# Worked Example: Refining a Helical Minibinder on a HAD-like Hydrolase

The target is a haloacid dehalogenase-like hydrolase from Pirellulaceae, possibly one domain of a larger protein. The binder is a helical minibinder of 79 residues.

Target sequence: MERKRIIYIDVDDTLIRTFGTKQIPMTSCVDYVRRMHADGHTLYCWSRGGAEYSRDVAASLGIDECFLGFLPKPDVVLDDRGADLLDYCEFILPSNASNH

Starting binder sequence: NNIEKLSPAQLARYIEYAKTFKLLKEVFEEWVAEGKLSKKAKKEIERLIKEFEKEIKKAEDLNKIMHLNEQITDVLARQ

This is the structural model for those sequences.
């Protein structure tokens, strides 16, 4: 059984793209969320738009229950490693979600 | 076509992709009417729409259907 991971999922230009008034699901990324949840990974949804916005979008896509929590993206991070905390993380572009 | 052969999970995916395509066609038609698309982009999206409609009827390759929607989205996003 693979190691269970903590995965943060962005909203804009990741789960949806917006054209005028229409929000278009990015279905490869939505499928990624469903697969990671089904595999037992812990998922958080976050956005510059804030926690409520993140929850509302996830709910509109029918994937809000896949997430343990919803967060704003931070303005400030107090951490002993500073920007090096990003060295821990694997970063995946939305275009690569179907292959991960 | 193979719609009757789809598992419940595959059928849910099929329905989701068809709904997304409907939204994409609405955006496309609005942008054509508003003159927001180059001739090249309009022609490419028309080609992708025809291909999607062919593939959705077959219901043979859900991943191809998903990726066709994303190709249409990408062309729109580059405008």
């Amino acid at each position: 059984m693979e190691r269970k991971r903590i995965i943060y999922i962005d909203v804009d230009d990741t789960l949806i793209r917006t054209f005028g008034t229409k929000q278009i699901p990015m279905t490869s990324c939505v499928d990624y969320v469903r697969r990671m949840h089904a595999d037992g990974h812990t998922l958080y949804c976050w956005s510059r738009g804030g926690a409520e916005y993140s929850r509302d979008v996830a709910a509109s896509l029918g994937i809000d229950e896949c997430f343990l929590g919803f967060l704003p993206k931070p303005d400030v991070v107090l951490d002993d490693r500073g920007a090096d905390l990003l060295d821990y993380c694997e970063f995946i572009l939305p275009s690569n979600a179907s292959n991960h | 076509n193979n719609i009757e052969k789809l598992s419940p999970a595959q059928l849910a995916r099929y329905i989701e992709y068809a709904k997304t395509f409907k939204l994409l066609k609405e955006v496309f038609e609005e942008w054509v009417a508003e003159g927001k698309l180059s001739k090249k982009a309009k022609k490419e999206i028309e080609r992708l729409i025809k291909e999607f409609e062919k593939e959705i009827k077959k219901a043979e390759d859900l991943n191809k259907i998903m990726h066709l929607n994303e190709q249409i989205t990408d062309v729109l996003a580059r405008q």

The starting design laid helix 1 and helix 3 across a patch of the target built from a strand segment (R17, F19, K22, I24, P25), the loop residue M26 and a helix (T27, S28, V30, D31, R34). On helix 1, binder Y17 packed on target T27 and hydrogen-bonded to D31. E16 formed a salt bridge with R34 but also lay near the like-charged D31. L23 and L24 covered I24, V27 and W31 covered F19, and E26 and E30 paired with K22. On helix 3, M66 and E70 met T27 and S28, while T73, L76 and A77 gathered around F19.

Everything below is computed, not measured: the structures are models, and each verdict comes from an interface score given by a structure prediction model, with no binding experiment behind it. Each mutant was compared with the working design, the best one found up to that point.

## 1. V27Y

This swap replaced a helix 1 valine with tyrosine. It was far inferior by the score, and the working design stayed as it was. V27 had packed on target F19 and K22. The model settled on no reliable placement for Y27, so its new contacts cannot be read. A likely reason is size: a large aromatic ring may not fit where a small valine did.

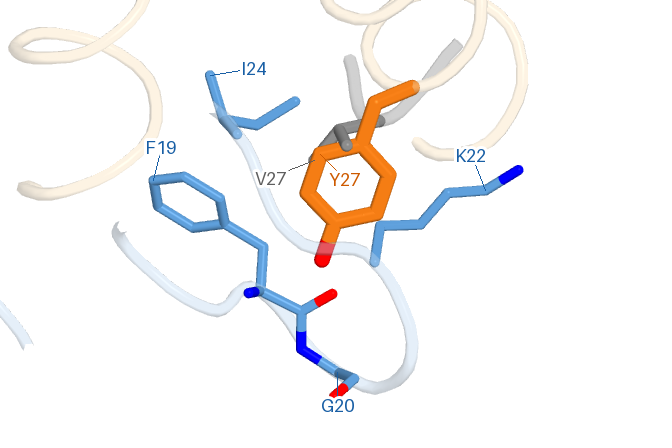
V27Y, with the old side chain in gray, the new one in orange and target residues F19, G20, K22 and I24 in blue. Throughout, dashed lines are the polar contacts of just the one model drawn; some don't hold up in repeat predictions, and the text doesn't count them.

## 2. T73Y

Here a helix 3 threonine became tyrosine. The mutant is expected to reduce affinity, so T73 was kept. T73 had packed on target R17 and F19; Y73 had no dependable modelled position. Again the added bulk is a plausible cause, though without a trustworthy pose it remains a guess.

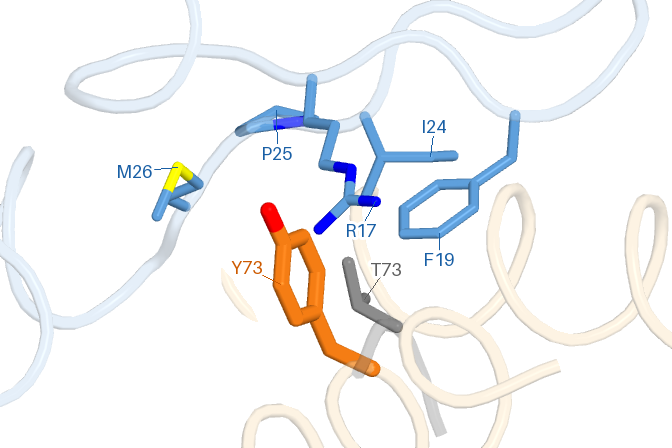
T73Y beside target residues R17, F19, I24, P25 and M26.

## 3. E26N

This helix 1 swap exchanged a charged glutamate for neutral asparagine. The mutant was inferior by the score and was set aside. E26 had packed on target K22 and formed a salt bridge with it. N26 held no lasting contact, and the whole binder settled in a different pose. Losing the negative charge that faced K22 probably contributed.

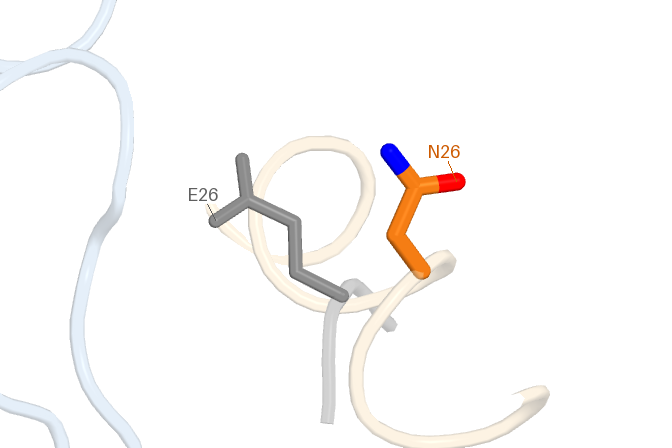
E26N, with the earlier binder laid onto the new pose.

## 4. Y17N

At position 17 of helix 1, tyrosine gave way to asparagine. Affinity is expected to fall sharply, and Y17 stayed. Its ring had packed on target T27 and its side chain had hydrogen-bonded to D31. No firm pose emerged for N17. Asparagine is polar but lacks an aromatic ring, so the lost packing surface may be what mattered.

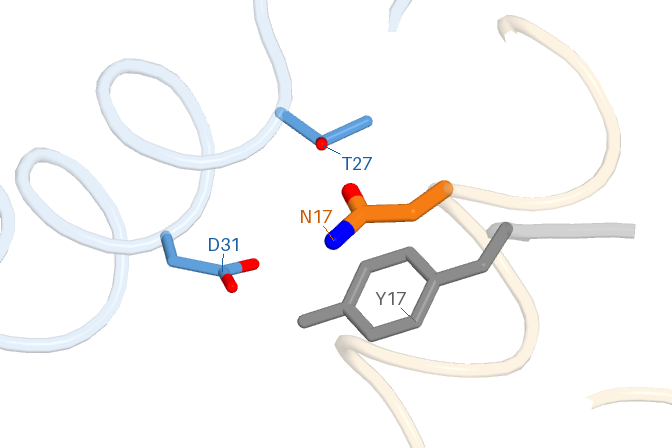
Y17N laid onto the earlier design's pose, near target residues T27 and D31.

## 5. L23R and L24Q

Two neighbouring helix 1 leucines changed together, one to arginine and the other to glutamine. The double mutant was far inferior by the score, and neither swap was carried forward. Both leucines had packed on target I24. Neither replacement could be placed with confidence. Putting a charged and a polar side chain against a greasy isoleucine is a reasonable explanation, but the pair cannot be separated.

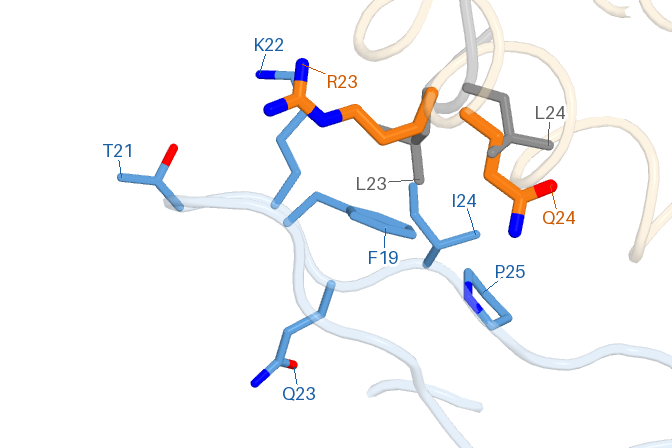
L23R and L24Q laid onto the earlier design's pose, with target residues F19, T21, K22, Q23, I24 and P25.

## 6. A12E and T73N

This mutant joined a helix 1 swap, alanine to glutamate, with a helix 3 swap, threonine to asparagine. It is expected to enhance affinity, and both swaps entered the working design. E12 made no lasting contact. N73 kept the packing on target F19 and gained a hydrogen bond to R17, which its polar amide may explain. Elsewhere, E16 no longer sat close to D31, but Y17 lost its hydrogen bond to D31 and E26 its salt bridge with K22. The gain belongs to the pair; neither swap was tested alone.

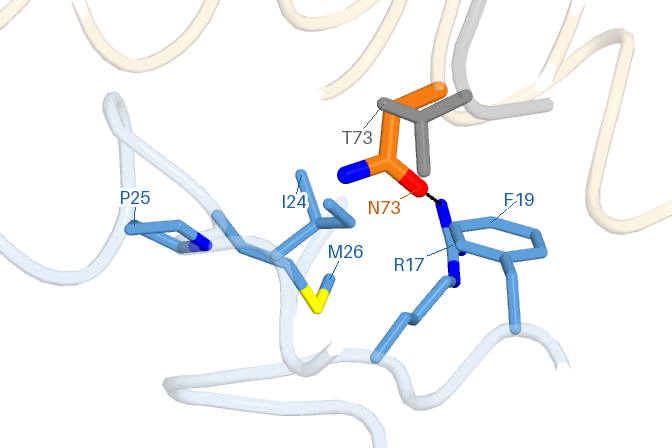
T73N near target residues R17, F19, I24, P25 and M26.

## 7. I3V

A loop isoleucine near the start of the binder became valine. The score barely moved, and the working design kept I3. Neither side chain touched the target steadily, and no other contact changed. A small trim between two similar hydrophobic residues, away from the interface, would be expected to matter little.

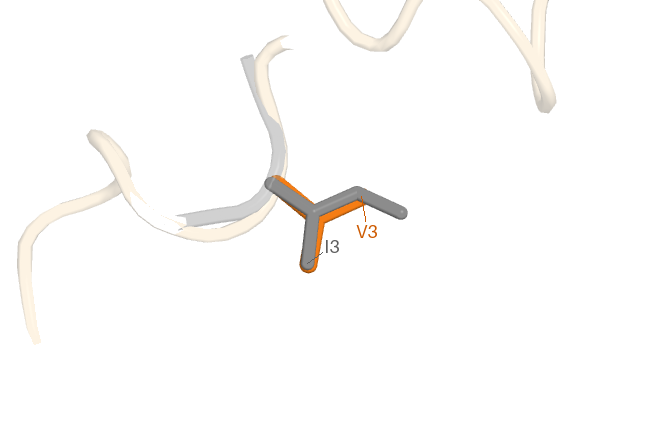
I3V, in the loop near the start of the binder.

## 8. E16K

This swap reversed the charge at position 16 of helix 1. The mutant was inferior by the score, so E16 remained. E16 had formed a salt bridge with target R34; K16 instead placed a second positive charge near that arginine. Y17 regained its hydrogen bond to D31, yet this did not make up the difference. Repulsion between like charges is the simplest reading.

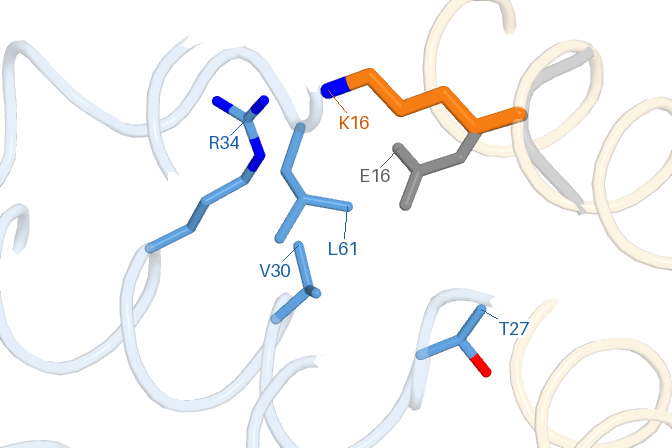
E16K near target residues T27, V30, R34 and L61.

## 9. E16M

The same position now received methionine, which is uncharged and hydrophobic. Affinity is expected to improve, and M16 joined the working design. The salt bridge from position 16 to target R34 was gone, but M16 packed on T27 and V30, while binder E12 took over the salt bridge with R34. Y17 also hydrogen-bonded to D31 once more. A hydrophobic side chain probably suits the ground beside V30, with the charge pairing supplied from one helical turn away.

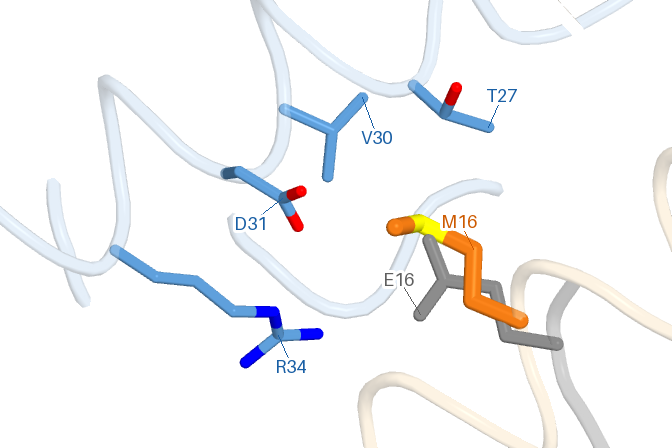
E16M beside target residues T27, V30, D31 and R34.

## 10. L76P

A helix 3 leucine was replaced by proline. This mutant was far inferior by the score, and L76 was retained. L76 had packed on target F19, and P76 had no reliable pose. Proline tends to disrupt a helix, so the damage may have reached beyond the one lost contact.

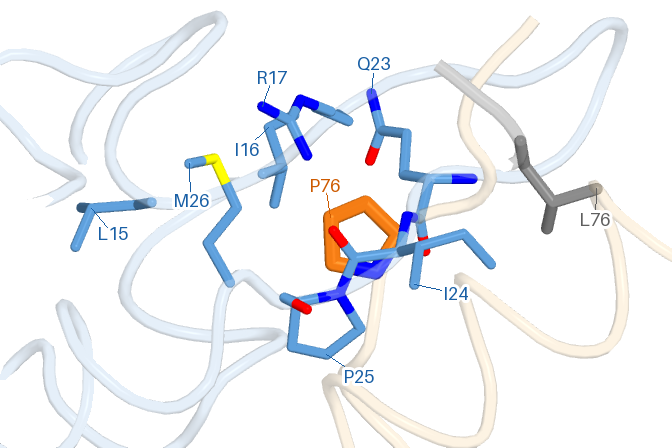
L76P laid onto the earlier design's pose, with target residues L15, I16, R17, Q23, I24, P25 and M26.

## 11. E70D

This swap on helix 3 shortened an acidic side chain while keeping its charge. The mutant was superior by the score, and D70 was carried forward. E70 had packed on target M26 and S28 and hydrogen-bonded to T27 and S28. D70 gave up M26 but kept S28, and its side chain hydrogen-bonded to both residues and to the backbone of both. M66 also packed on D31, whereas Y17 lost its contacts with D31. The shorter acid may simply fit this polar corner better.

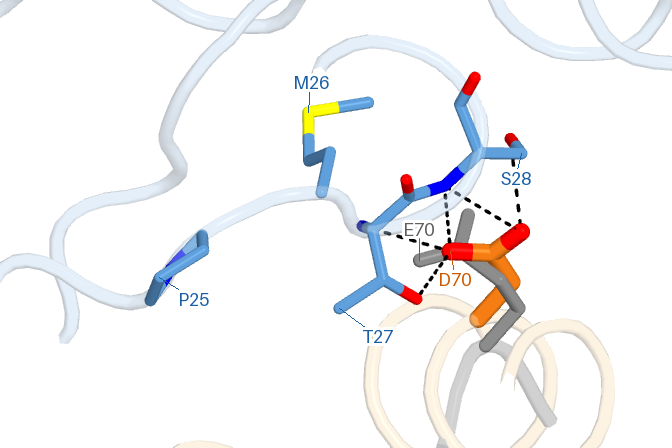
E70D near target residues P25, M26, T27 and S28.

## 12. Y17L and T20I

Two helix 1 residues changed at once, tyrosine to leucine and threonine to isoleucine. A large loss of affinity is expected, and both original residues stayed. L17 still packed on target T27. I20 kept P25 but lost T27, and nearby E12 lost its salt bridge with R34 while M16 lost T27 and V30. Both swaps removed a hydroxyl group from a partly polar surface, which may have hurt, but their shares cannot be divided.

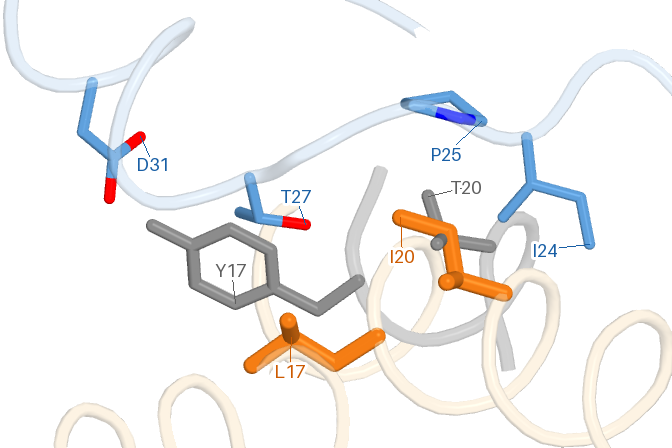
Y17L and T20I near target residues I24, P25, T27 and D31.

## 13. L23F and E30Y

This helix 1 pair exchanged leucine for phenylalanine and glutamate for tyrosine. The mutant is expected to reduce affinity, and neither swap was kept. F23 held on to target I24 but not K22. Y30 had no lasting contact where E30 had formed a salt bridge with K22. E26 formed its own salt bridge with K22, so the lost charge pair was partly replaced. The contacts do not show which swap did the harm.

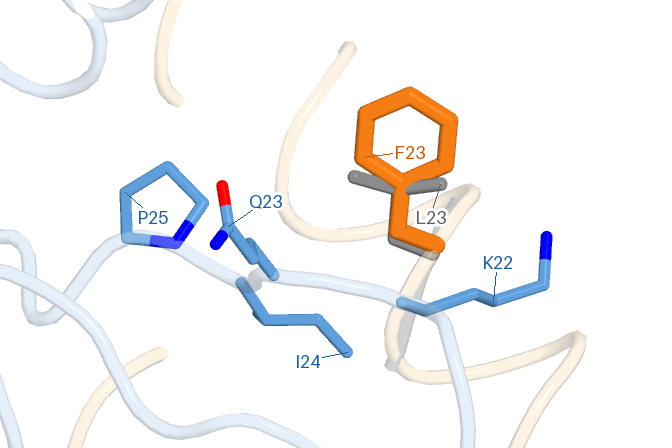
L23F beside target residues K22, Q23, I24 and P25.

## 14. T20H

Position 20 of helix 1 was revisited, this time alone and with histidine. The mutant was superior by the score, and H20 entered the working design. T20 had packed on target P25 and T27. H20 kept both, added V30 and hydrogen-bonded to T27. Y17 also recovered its hydrogen bond to D31, and M16 reached D31 and R34, though L23 lost I24. Histidine's ring offers both surface and polarity, a plausible match for this mixed patch.

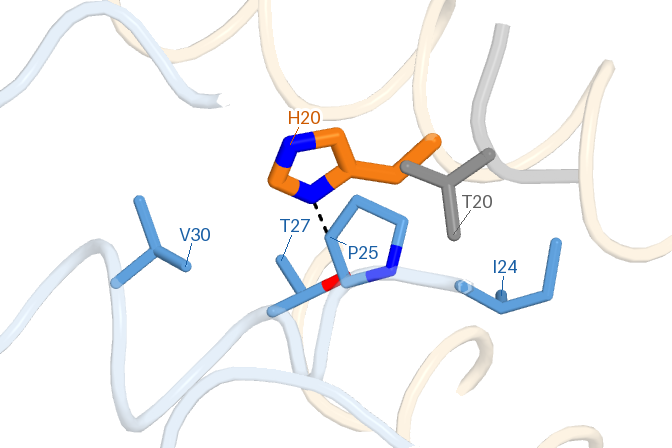
T20H near target residues I24, P25, T27 and V30.

## 15. N73A

A single swap now cut the helix 3 asparagine back to alanine. It was far inferior by the score, so N73 stayed. The side chain of N73 had hydrogen-bonded to target R17 and to the backbone of P25, and had packed on F19. A73 kept only a hydrogen bond from its own backbone to R17. The missing polar side chain is the likely cause.

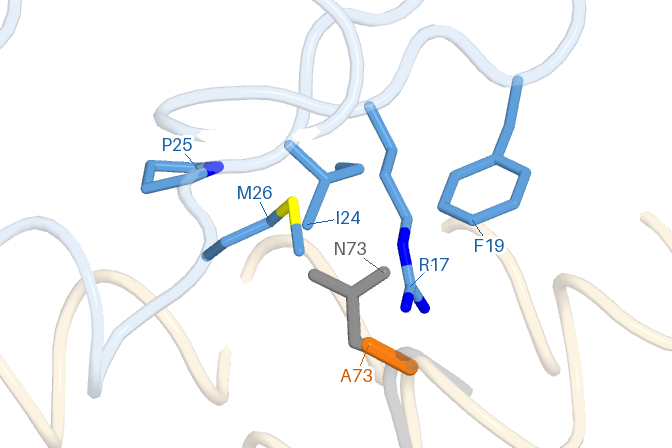
N73A near target residues R17, F19, I24, P25 and M26.

## 16. M66S and N73L

Both swaps fell on helix 3: methionine to serine, and asparagine to leucine. Affinity is expected to drop sharply, and the working design was unchanged. S66 still packed on target T27 and S28 and hydrogen-bonded to D31. L73 packed widely, on R17, F19, I24 and M26, but lost the hydrogen bonds of N73. Greater hydrophobic contact evidently did not make up for the other changes, and the two swaps' effects cannot be told apart.

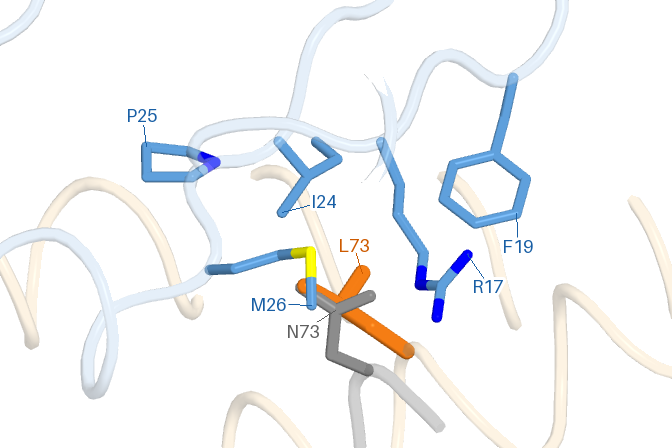
N73L near target residues R17, F19, I24, P25 and M26.

## 17. E12A and N73M

This pair returned position 12 of helix 1 to alanine and placed methionine at position 73 of helix 3. It was far inferior by the score and was not adopted. A12 could not maintain the salt bridge E12 had made with target R34. M73 packed on R17, F19, I24 and M26 without the hydrogen bonds of N73, and binder D74 lost its salt bridge with R17. Lost polar and charged pairing fits the result, but the share of each swap is unknown.

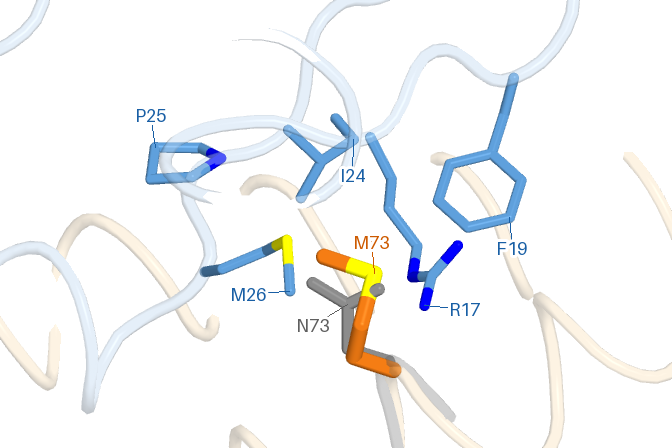
N73M near target residues R17, F19, I24, P25 and M26.

## 18. M66H

Here the helix 3 methionine alone became histidine. The mutant is expected to reduce affinity greatly, and M66 was kept. M66 had packed on target T27, S28 and D31; H66 packed only on S28. Y17 gained packing on D31, which was not enough to compensate. Methionine's flexible, hydrophobic chain probably covered this spot better than a polar ring.

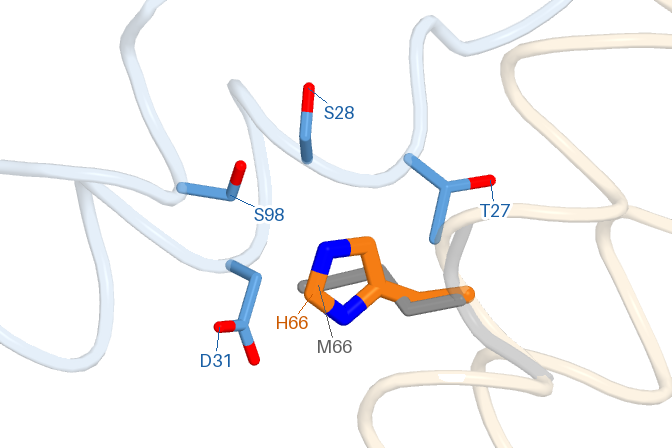
M66H near target residues T27, S28, D31 and S98.

## 19. I3V

The loop swap at position 3 was tried again, now in the improved background. The score was again about level, and I3 stayed. Neither residue met the target. E12 lost its salt bridge with R34 and M16 its packing on R34, but nothing at position 3 accounts for those distant shifts.

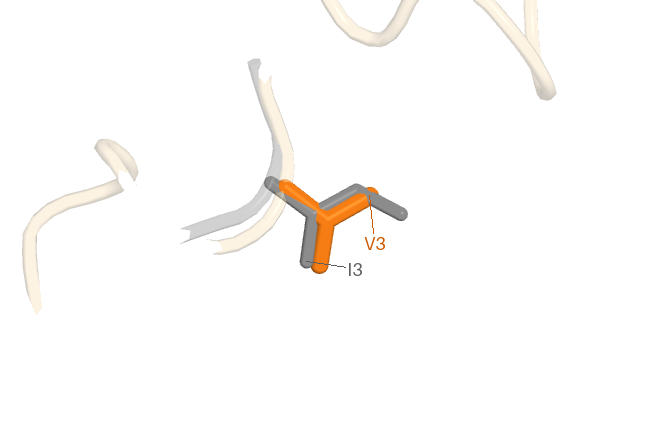
I3V in the later working design.

## The final design

The best design overall was the T20H mutant, which carried A12E, E16M, T20H, E70D and T73N. It was far superior to the starting design by the score, with a confidently predicted interface.

Final binder sequence: NNIEKLSPAQLERYIMYAKHFKLLKEVFEEWVAEGKLSKKAKKEIERLIKEFEKEIKKAEDLNKIMHLNDQINDVLARQ

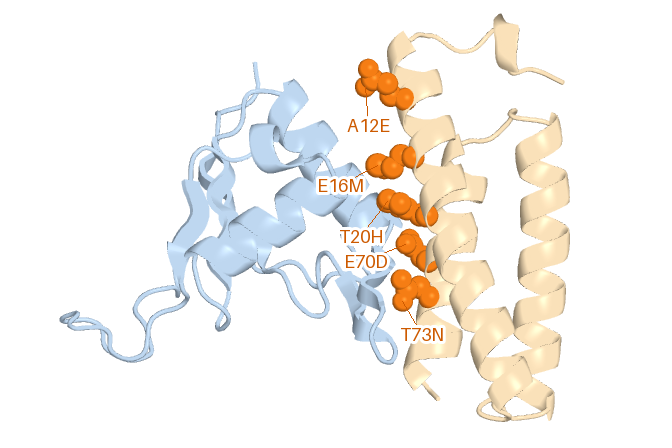
The whole final complex, with the target in pale blue, the binder in pale orange and the side chains that differ from the start as orange spheres.

## What this target wants from a binder

The predictions favor a binder that meets the target's strand segment with a hydrophobic core and its helix with a mixture of greasy and polar groups. Around target F19 and I24, binder V27, L24, W31 and L76 supply the packing. Valine is preferred to tyrosine at position 27, and proline should be avoided at 76. Leucines at 23 and 24 are the safer choice, although their replacements were tested only in combinations.

Position 73 calls for asparagine, which reaches R17, F19 and the backbone of P25. Alanine alone was strongly disfavored there, tyrosine fared worse than the original threonine, and leucine and methionine failed in company with other swaps. Nearby, D74 can pair with R17.

Against the target helix, the predictions favor methionine at 16 and 66, histidine at 20, tyrosine at 17 and aspartate at 70. A lysine at 16 faces R34 and should be avoided. Glutamate at 12 can pair with R34, but its own value was never isolated. An acid at 26 is favored near K22, and E30 pairs with that lysine too, though its replacement was tested only alongside L23F. Position 3 appears free to vary between isoleucine and valine.

The broader lesson is to match each spot's character: extra bulk or extra hydrophobic contact was no guarantee of a better predicted interface.